# Shaping a minibinder against a polyketide cyclase family protein

The target was a polyketide cyclase/dehydrase/lipid transport protein from Actinomycetes.

Target sequence: MRPMFEVDGVVRAPLSEVTDLVLTVHAQAVQPDGYQVHVDVDRDRRTLGVQGNWWYRGEYRLEPDPAGTRIVYSVFNVAKRGRALVPLANKLFIGYRESMRRALAEMIRDLERKLA

Starting binder sequence: MRFSPRLRELAEIAIEEALRIDPDDPEEVRDAISAAEDFAYAFARSGRLDEAELASALIYLLKRKFGLGGDEAYRDNPFYGELEELYEEVKRRR

The predicted pose of the binder on its target:
Amino acid sequence: MRPMFEVDGVVRAPLSEVTDLVLTVHAQAVQPDGYQVHVDVDRDRRTLGVQGNWWYRGEYRLEPDPAGTRIVYSVFNVAKRGRALVPLANKLFIGYRESMRRALAEMIRDLERKLA
Amino acid sequence: MRFSPRLRELAEIAIEEALRIDPDDPEEVRDAISAAEDFAYAFARSGRLDEAELASALIYLLKRKFGLGGDEAYRDNPFYGELEELYEEVKRRR
């Protein structure tokens, strides 16, 4: 399955430390009260997934990088049939990849701060 | 809370889509709510907080209009009042 959007960045910290922090601490942060989402963790693939009840799946994947750890942040459309709100979606997602990049950059800064 | 021009356009589109929902098809109603819930989360995660709050206000509006829920945390949403006013306005124009 191809993502709707995908961005990446590098955390300047060792892969094992970044992975542990993302799959434990960040996994709790992605499930705040009031949202209907389910979290999954796959330690062998180093992925953190968050999935709604209809179309949304977000996923973080950790990979080795010469400068530390590459983190890939993807959003998928996993809807089983056509979406009811297509005209709204067309307008909502203008600029969404850039918003993802900014959110990932903030996450990376926070990870580096915690691991400093 | 007042919509920016962009948020007002999005809200009007959302309302038009909501008004097209067949109230006698409970799966269509539930699908629209689940889709809006997923939008709210997606935009919250990407830091698009106004769009996330708009989507949350839409969830409450849909549940209320189709008799699927009572008072919920969504009522504290800053866009709730303006979204409800806009809903009635758009409905009158049809």

Every structure and every gain or loss in binding described here was computed, and none was checked by experiment.

## The end of the second helix

We began with R45E, in the binder's second helix, where Arg45 rested against the target's Val30. The calculation disfavored this mutant, so the starting design remained the running best. Glutamate left Val30, hydrogen-bonded to the target's Tyr60 and touched its Tyr73. The new bond may not have repaid the cost of bringing a negative charge into rather greasy surroundings.

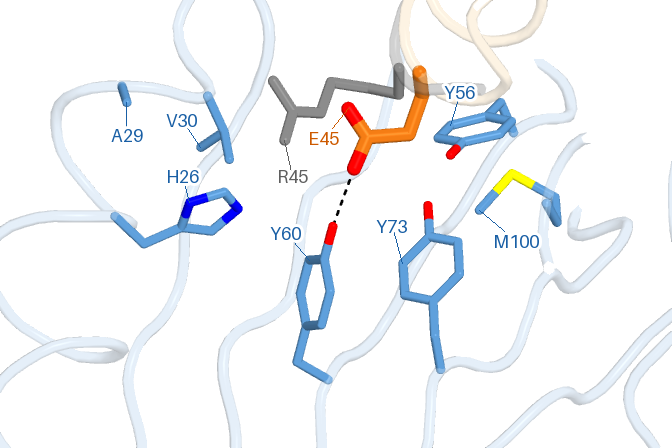
R45E near the target's Val30, Tyr60 and Tyr73, with the old side chain in gray, the new one in orange and target residues in blue. In every panel, a dashed line is a polar contact in that particular model; the text follows the consensus of the predictions, so the two can differ.

One position along, S46A removed the hydroxyl from a serine lying against the target's Tyr96 and Ser99. The calculation had no real preference, and serine stayed. Alanine reached the same neighbors, which suggested that the hydroxyl contributed little.

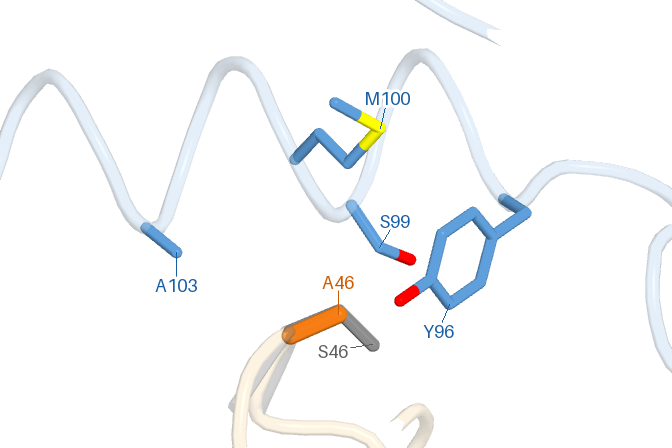
S46A with the target's Tyr96, Ser99 and Met100.

## The first helix

E17V replaced a glutamate in the binder's first helix that touched the target's Leu85 and Pro87. This mutant came out level with the running best and was not kept. Valine made no lasting contact, and the binder's Leu10 and Ile13 slipped off the target's Leu88. Apparently little depended on this edge of the interface.

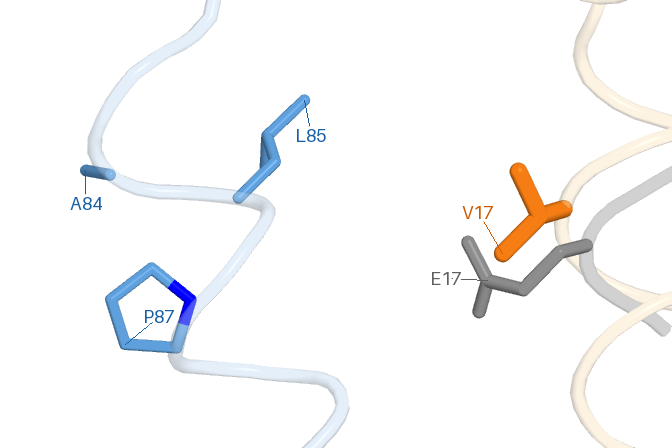
E17V beside the target's Ala84, Leu85 and Pro87.

## The middle of the second helix

D38L took us to the binder's Asp38, which nestled into the target loop from Gly52 to Tyr56 and hydrogen-bonded to the backbone of Asn53, Trp54, Trp55 and Tyr56. The mutation was strongly disfavored. No reliable bound arrangement emerged. Leucine is close to aspartate in size but cannot accept hydrogen bonds, so it would probably leave the loop's backbone NH groups without a partner.

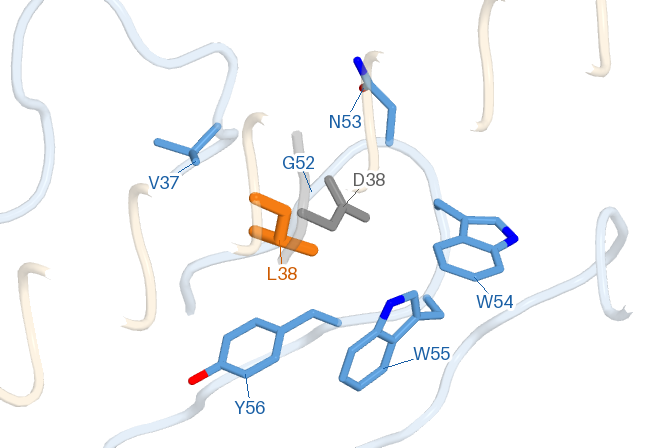
D38L at the target loop from Gly52 to Tyr56.

D38E kept the charge facing that same loop and lengthened the side chain by one carbon. The calculation disfavored it, though less severely than leucine. Glutamate preserved the hydrogen bonds, but the binder's Tyr41 lost its packing against the target's Val30. The extra length likely nudged the helix out of its best fit.

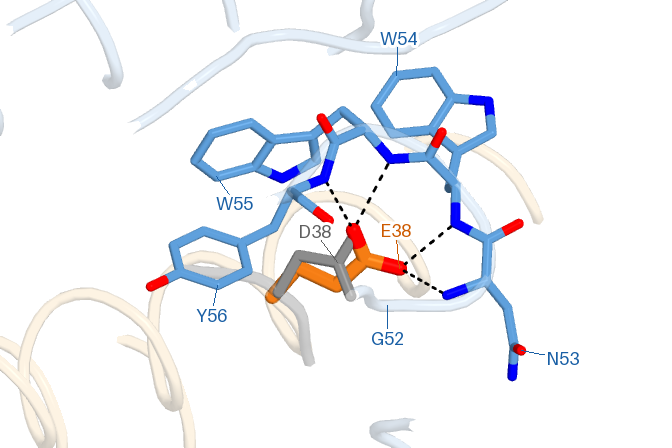
D38E with the target's Asn53, Trp54, Trp55 and Tyr56.

Next came Y41R. The binder's Tyr41 lay among the target's Val30, Tyr35, Val37, Val50 and Tyr56, and hydrogen-bonded to the Val30 backbone. Arginine was heavily disfavored by the calculation, and the complex could not be modelled with confidence. A flexible, charged side chain was presumably a poor substitute for a flat ring in this largely nonpolar pocket.

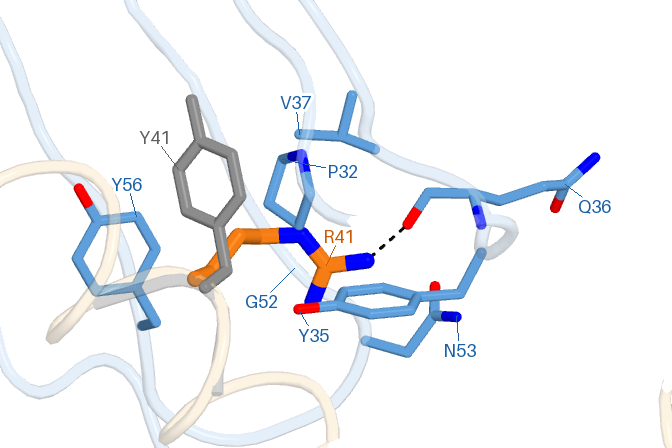
Y41R near the target's Tyr35, Val37 and Tyr56.

E37W put a large ring in place of the binder's Glu37, which leaned on the target's Gln36. This mutant was disfavored relative to the running best. Tryptophan lay against the target's Gly34 and Tyr35 instead, and its added surface apparently did not make up for leaving Gln36.

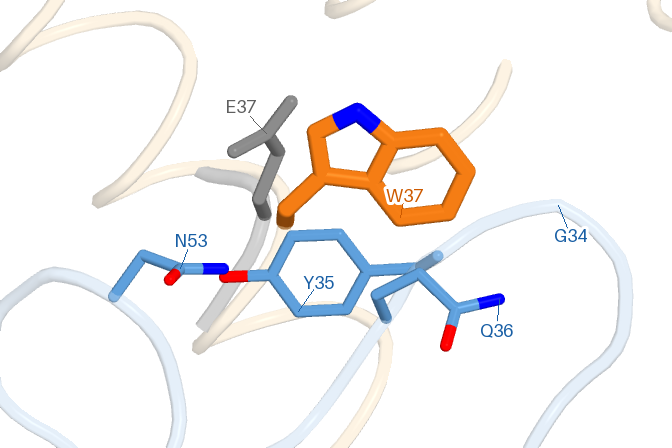
E37W beside the target's Gly34, Tyr35 and Gln36.

With Y41H, a smaller ring took tyrosine's place in the pocket between the target's Val30 and Tyr56. The calculation came down firmly against it. Histidine still touched the target's Val37, Val50 and Tyr56, but lost Tyr35 and Val30, including the backbone hydrogen bond. Together with arginine, this suggested that the pocket needed both tyrosine's reach and its nonpolar ring.

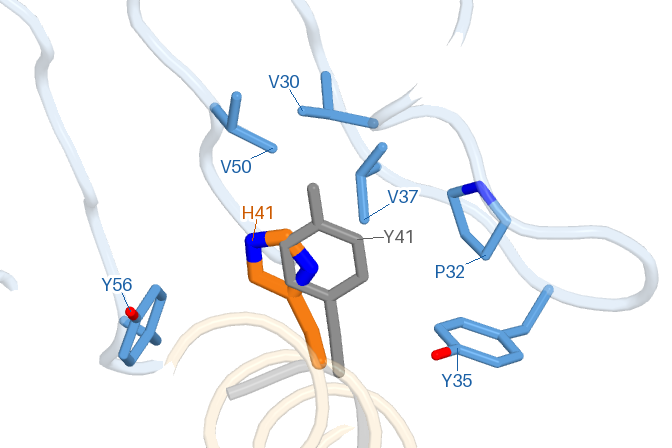
Y41H among the target's Val30, Tyr35, Val37, Val50 and Tyr56.

S34I enlarged a binder serine that only grazed the target's Asn53 and Trp54. It was disfavored, leaving the starting design in place. Isoleucine did settle against both residues, but the binder's first helix lost contacts with the target's Pro87, Leu88 and Lys91. The added bulk may have shifted the whole binder.

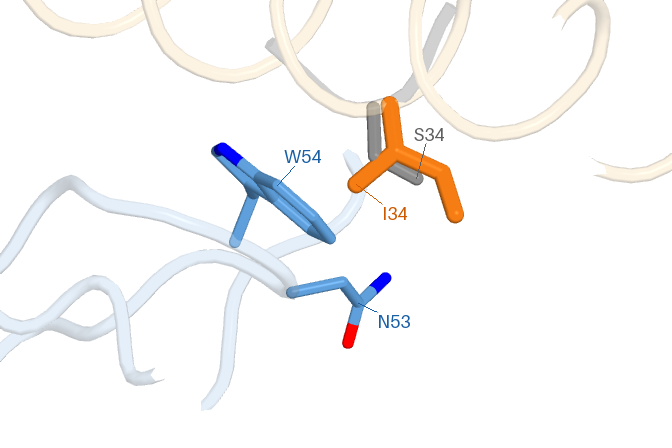
S34I next to the target's Asn53 and Trp54.

## The face toward Leu92 and Tyr96

A42V added two methyl groups to the binder's Ala42, which sat against the target's Trp55 and Tyr56 while its backbone hydrogen-bonded to Tyr96. The calculation disfavored the larger residue. Valine picked up packing with the target's Leu92 and Tyr96 but lost the hydrogen bond, and the binder's Phe39 came away from the target's Phe93. Space here was probably too tight for a branched side chain.

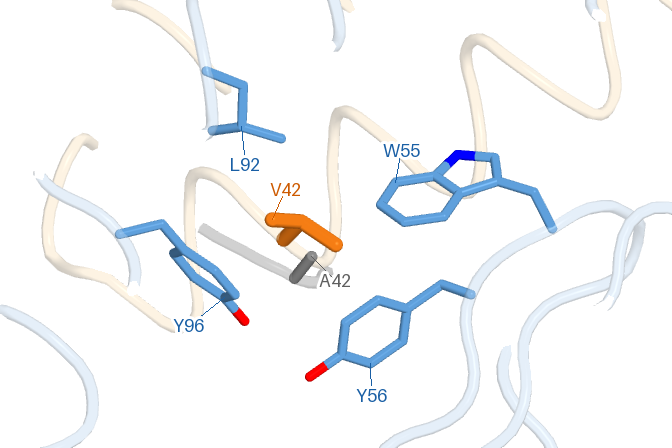
A42V among the target's Trp55, Tyr56, Leu92 and Tyr96.

F43Y added a hydroxyl to the binder's Phe43, whose ring touched the target's Leu92, Phe93 and Tyr96. This mutant was favored by the calculation and became the running best. Tyrosine traded that packing for a hydrogen bond to the Leu92 backbone. The binder's Arg6 also bonded to that backbone, and its Arg48 gained contacts with the target's Gly95 and Tyr96. Satisfying the target's backbone here seemingly outweighed the losses, which included the salt bridge from the binder's Glu9 to the target's Lys91.

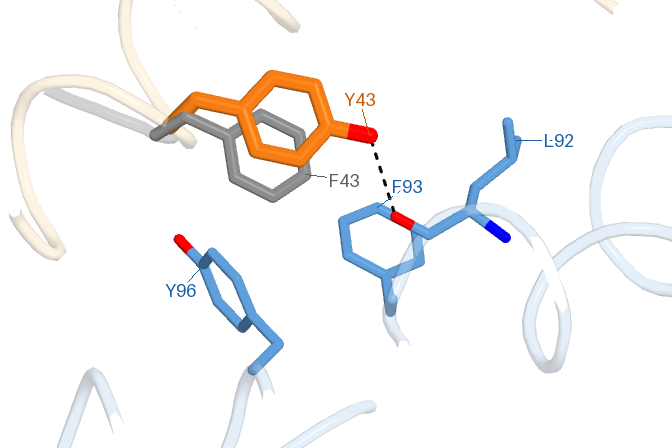
F43Y with the target's Leu92, Phe93 and Tyr96.

On the F43Y background, A42S introduced a hydroxyl where alanine met the target's Trp55, Tyr56 and Tyr96. The calculation strongly disfavored it. Serine kept alanine's contacts, so these did not explain the drop, although the binder's Arg6 lost its bonds to the backbone of the target's Lys91 and Leu92. One possibility was the cost of stripping water from a hydroxyl buried among aromatic rings.

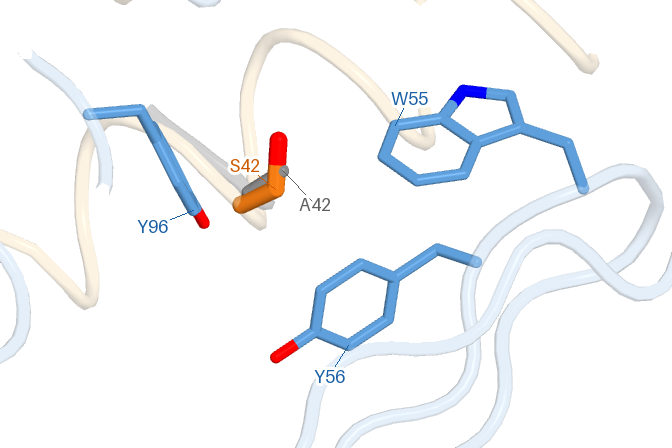
A42S beside the target's Trp55, Tyr56 and Tyr96.

R48M changed the binder loop after the second helix. There Arg48 lay against the target's Tyr96 and Ser99, hydrogen-bonding to Ser99 and to the backbone of Ile94 and Gly95. The calculation favored methionine, and F43Y/R48M was carried forward as the running best. Met48 kept the packing without any of those hydrogen bonds. The binder's Tyr43 now touched the target's Tyr96, and the salt bridge to its Lys91 returned. Arginine's long nonpolar stem may have been the useful part, and methionine offered something similar without a charge to bury.

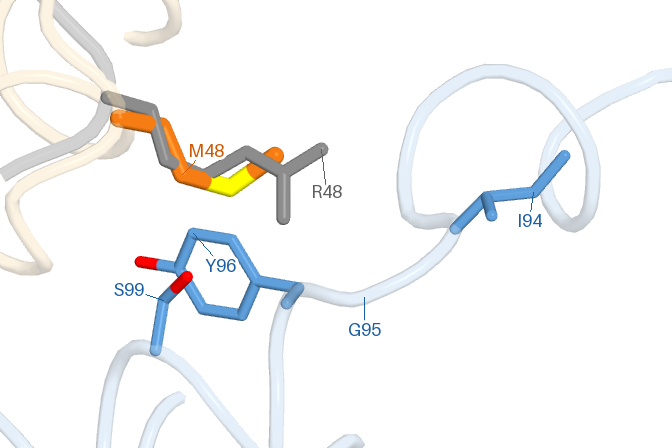
R48M near the target's Ile94, Gly95, Tyr96 and Ser99.

## Along the second helix and into its loop

D38G removed the binder side chain that hydrogen-bonded to the target backbone from Asn53 to Tyr56. It was sharply disfavored against the new running best. Glycine only brushed the target's Trp55 and Tyr56. The loop was left without its carboxylate partner, and glycine may also have loosened the helix.

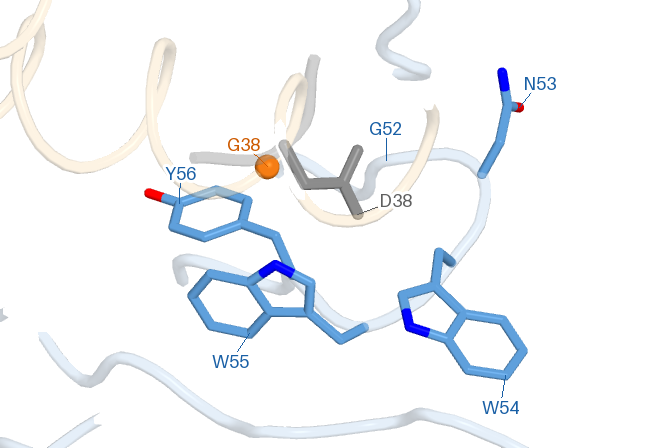
D38G facing the target loop from Gly52 to Tyr56.

A42S was then tried on F43Y/R48M, where the binder's Ala42 packed against the target's Trp55, Tyr56 and Tyr96. The calculation again disfavored it by a wide margin. Serine hydrogen-bonded to Tyr96 but no longer packed against it, and the binder's Phe39 and Tyr41 each lost a contact. Taken with valine, this pointed to a site suited to something both small and nonpolar.

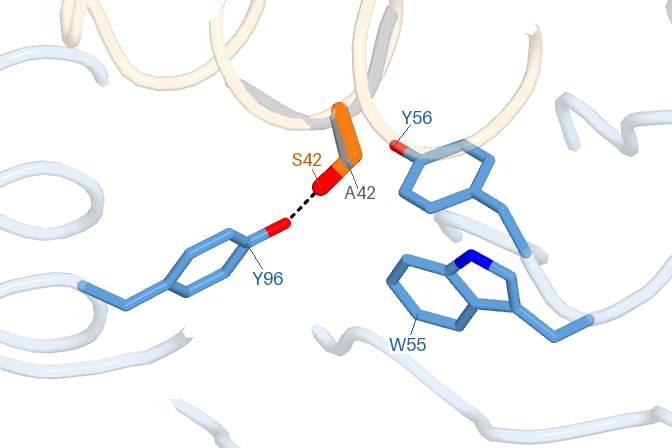
A42S on the F43Y/R48M background, with the target's Trp55, Tyr56 and Tyr96.

E37G deleted the binder glutamate side chain that rested on the target's Gln36. This mutant was disfavored. Glycine hardly reached the target's Tyr35, and the binder's Tyr41 lost its packing against the target's Val30. Tryptophan and glycine both gave up Gln36, so that contact may have mattered, as may glutamate's greater tendency to form a helix.

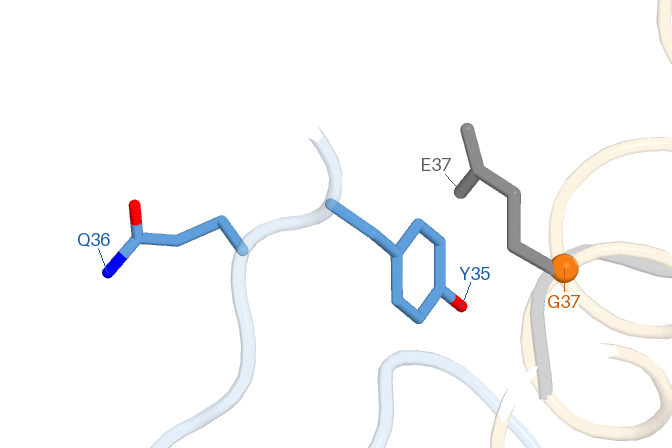
E37G near the target's Tyr35 and Gln36.

D31E lengthened the binder's Asp31, which touched the target's Trp54 and formed a salt bridge with its Arg81. The calculation neither favored nor disfavored the mutation, and aspartate was retained. Glutamate only skimmed Trp54, and Arg81 lost its salt bridges to both this position and the binder's Glu27. These charge pairs probably added little, as often happens where water can compete.

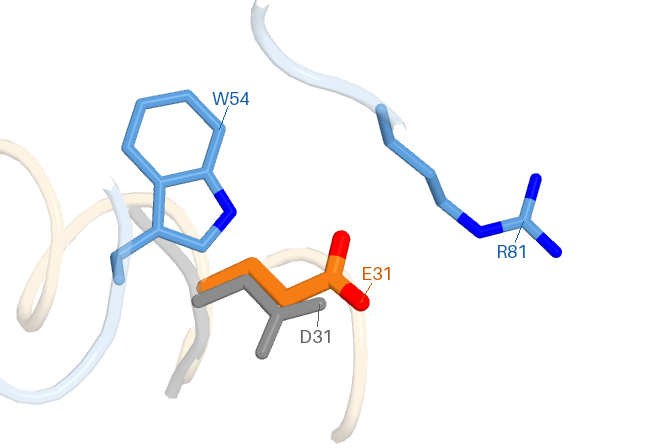
D31E with the target's Trp54 and Arg81.

D38T offered a hydroxyl to the target backbone that the binder's Asp38 bonded, from Asn53 to Tyr56. Threonine was strongly disfavored, and no dependable model of the complex resulted. A short, neutral side chain presumably could not serve the loop as a carboxylate did. Of the replacements tried here, only glutamate had avoided a large penalty.

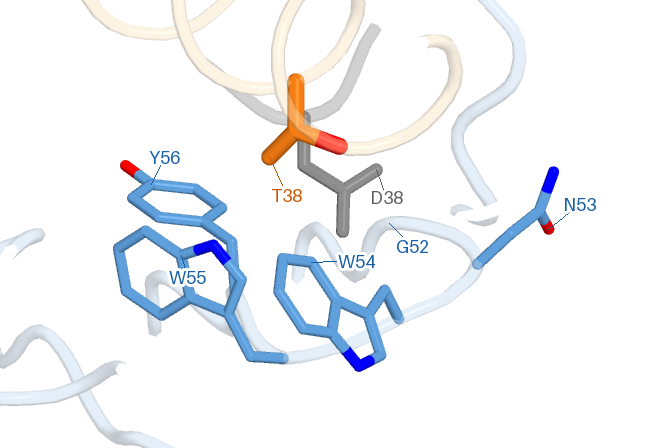
D38T at the target loop from Gly52 to Tyr56.

M48T shortened the binder methionine that lay across the target's Tyr96 and Ser99. The calculation disfavored this mutant by a large margin. Threonine lost Tyr96 and scarcely reached Ser99, while the binder's Glu9 and Glu27 lost their salt bridges. Since arginine and methionine both reached Tyr96, length was likely what threonine lacked.

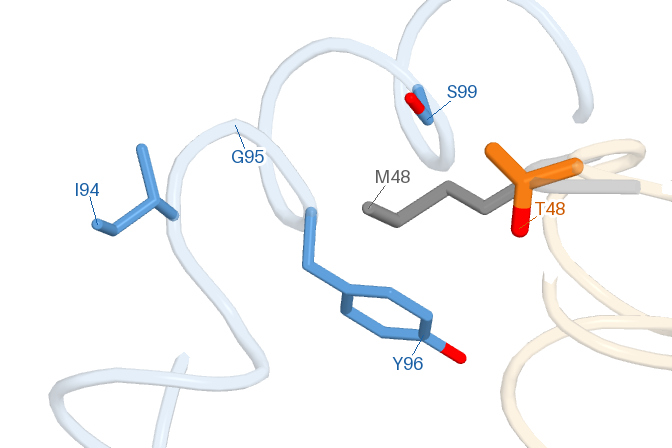
M48T near the target's Gly95, Tyr96 and Ser99.

## The whole interface

The best design overall was F43Y/R48M. The calculation strongly favored it over the starting design, and its interface was modelled with confidence.

Final binder sequence: MRFSPRLRELAEIAIEEALRIDPDDPEEVRDAISAAEDFAYAYARSGMLDEAELASALIYLLKRKFGLGGDEAYRDNPFYGELEELYEEVKRRR

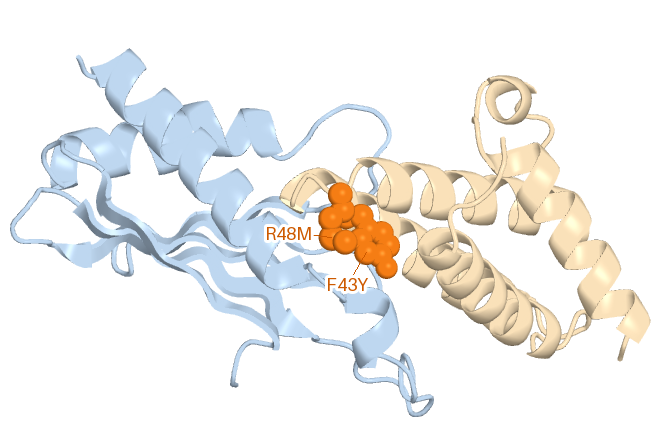
The final complex, with the target in pale blue, the binder in pale orange and the mutated side chains Tyr43 and Met48 as orange spheres.

So what did this target want? The predictions favored an interface carried by the binder's second helix and the loop after it. Binder position 38 called for a carboxylate, preferably aspartate, facing the target backbone from Asn53 to Tyr56. Position 41 called for tyrosine, filling the pocket and bonding to the target's Val30, and position 42 for a small, nonpolar alanine. The modelled gains came from a tyrosine at 43 that bonded to the target's Leu92 backbone and a long, uncharged methionine at 48 against its Tyr96 and Ser99. The binder's Phe39 also packed widely, but was never mutated.

The predictions argued against removing the carboxylate at binder position 38, placing arginine or histidine at 41, adding a hydroxyl or branching at 42, or putting a short side chain at 48. Less strongly, they favored keeping Ser34, Glu37 and Arg45, whose replacements sometimes made new contacts yet still fared worse. The mutations tried at binder positions 17, 31 and 46 made little difference to predicted binding.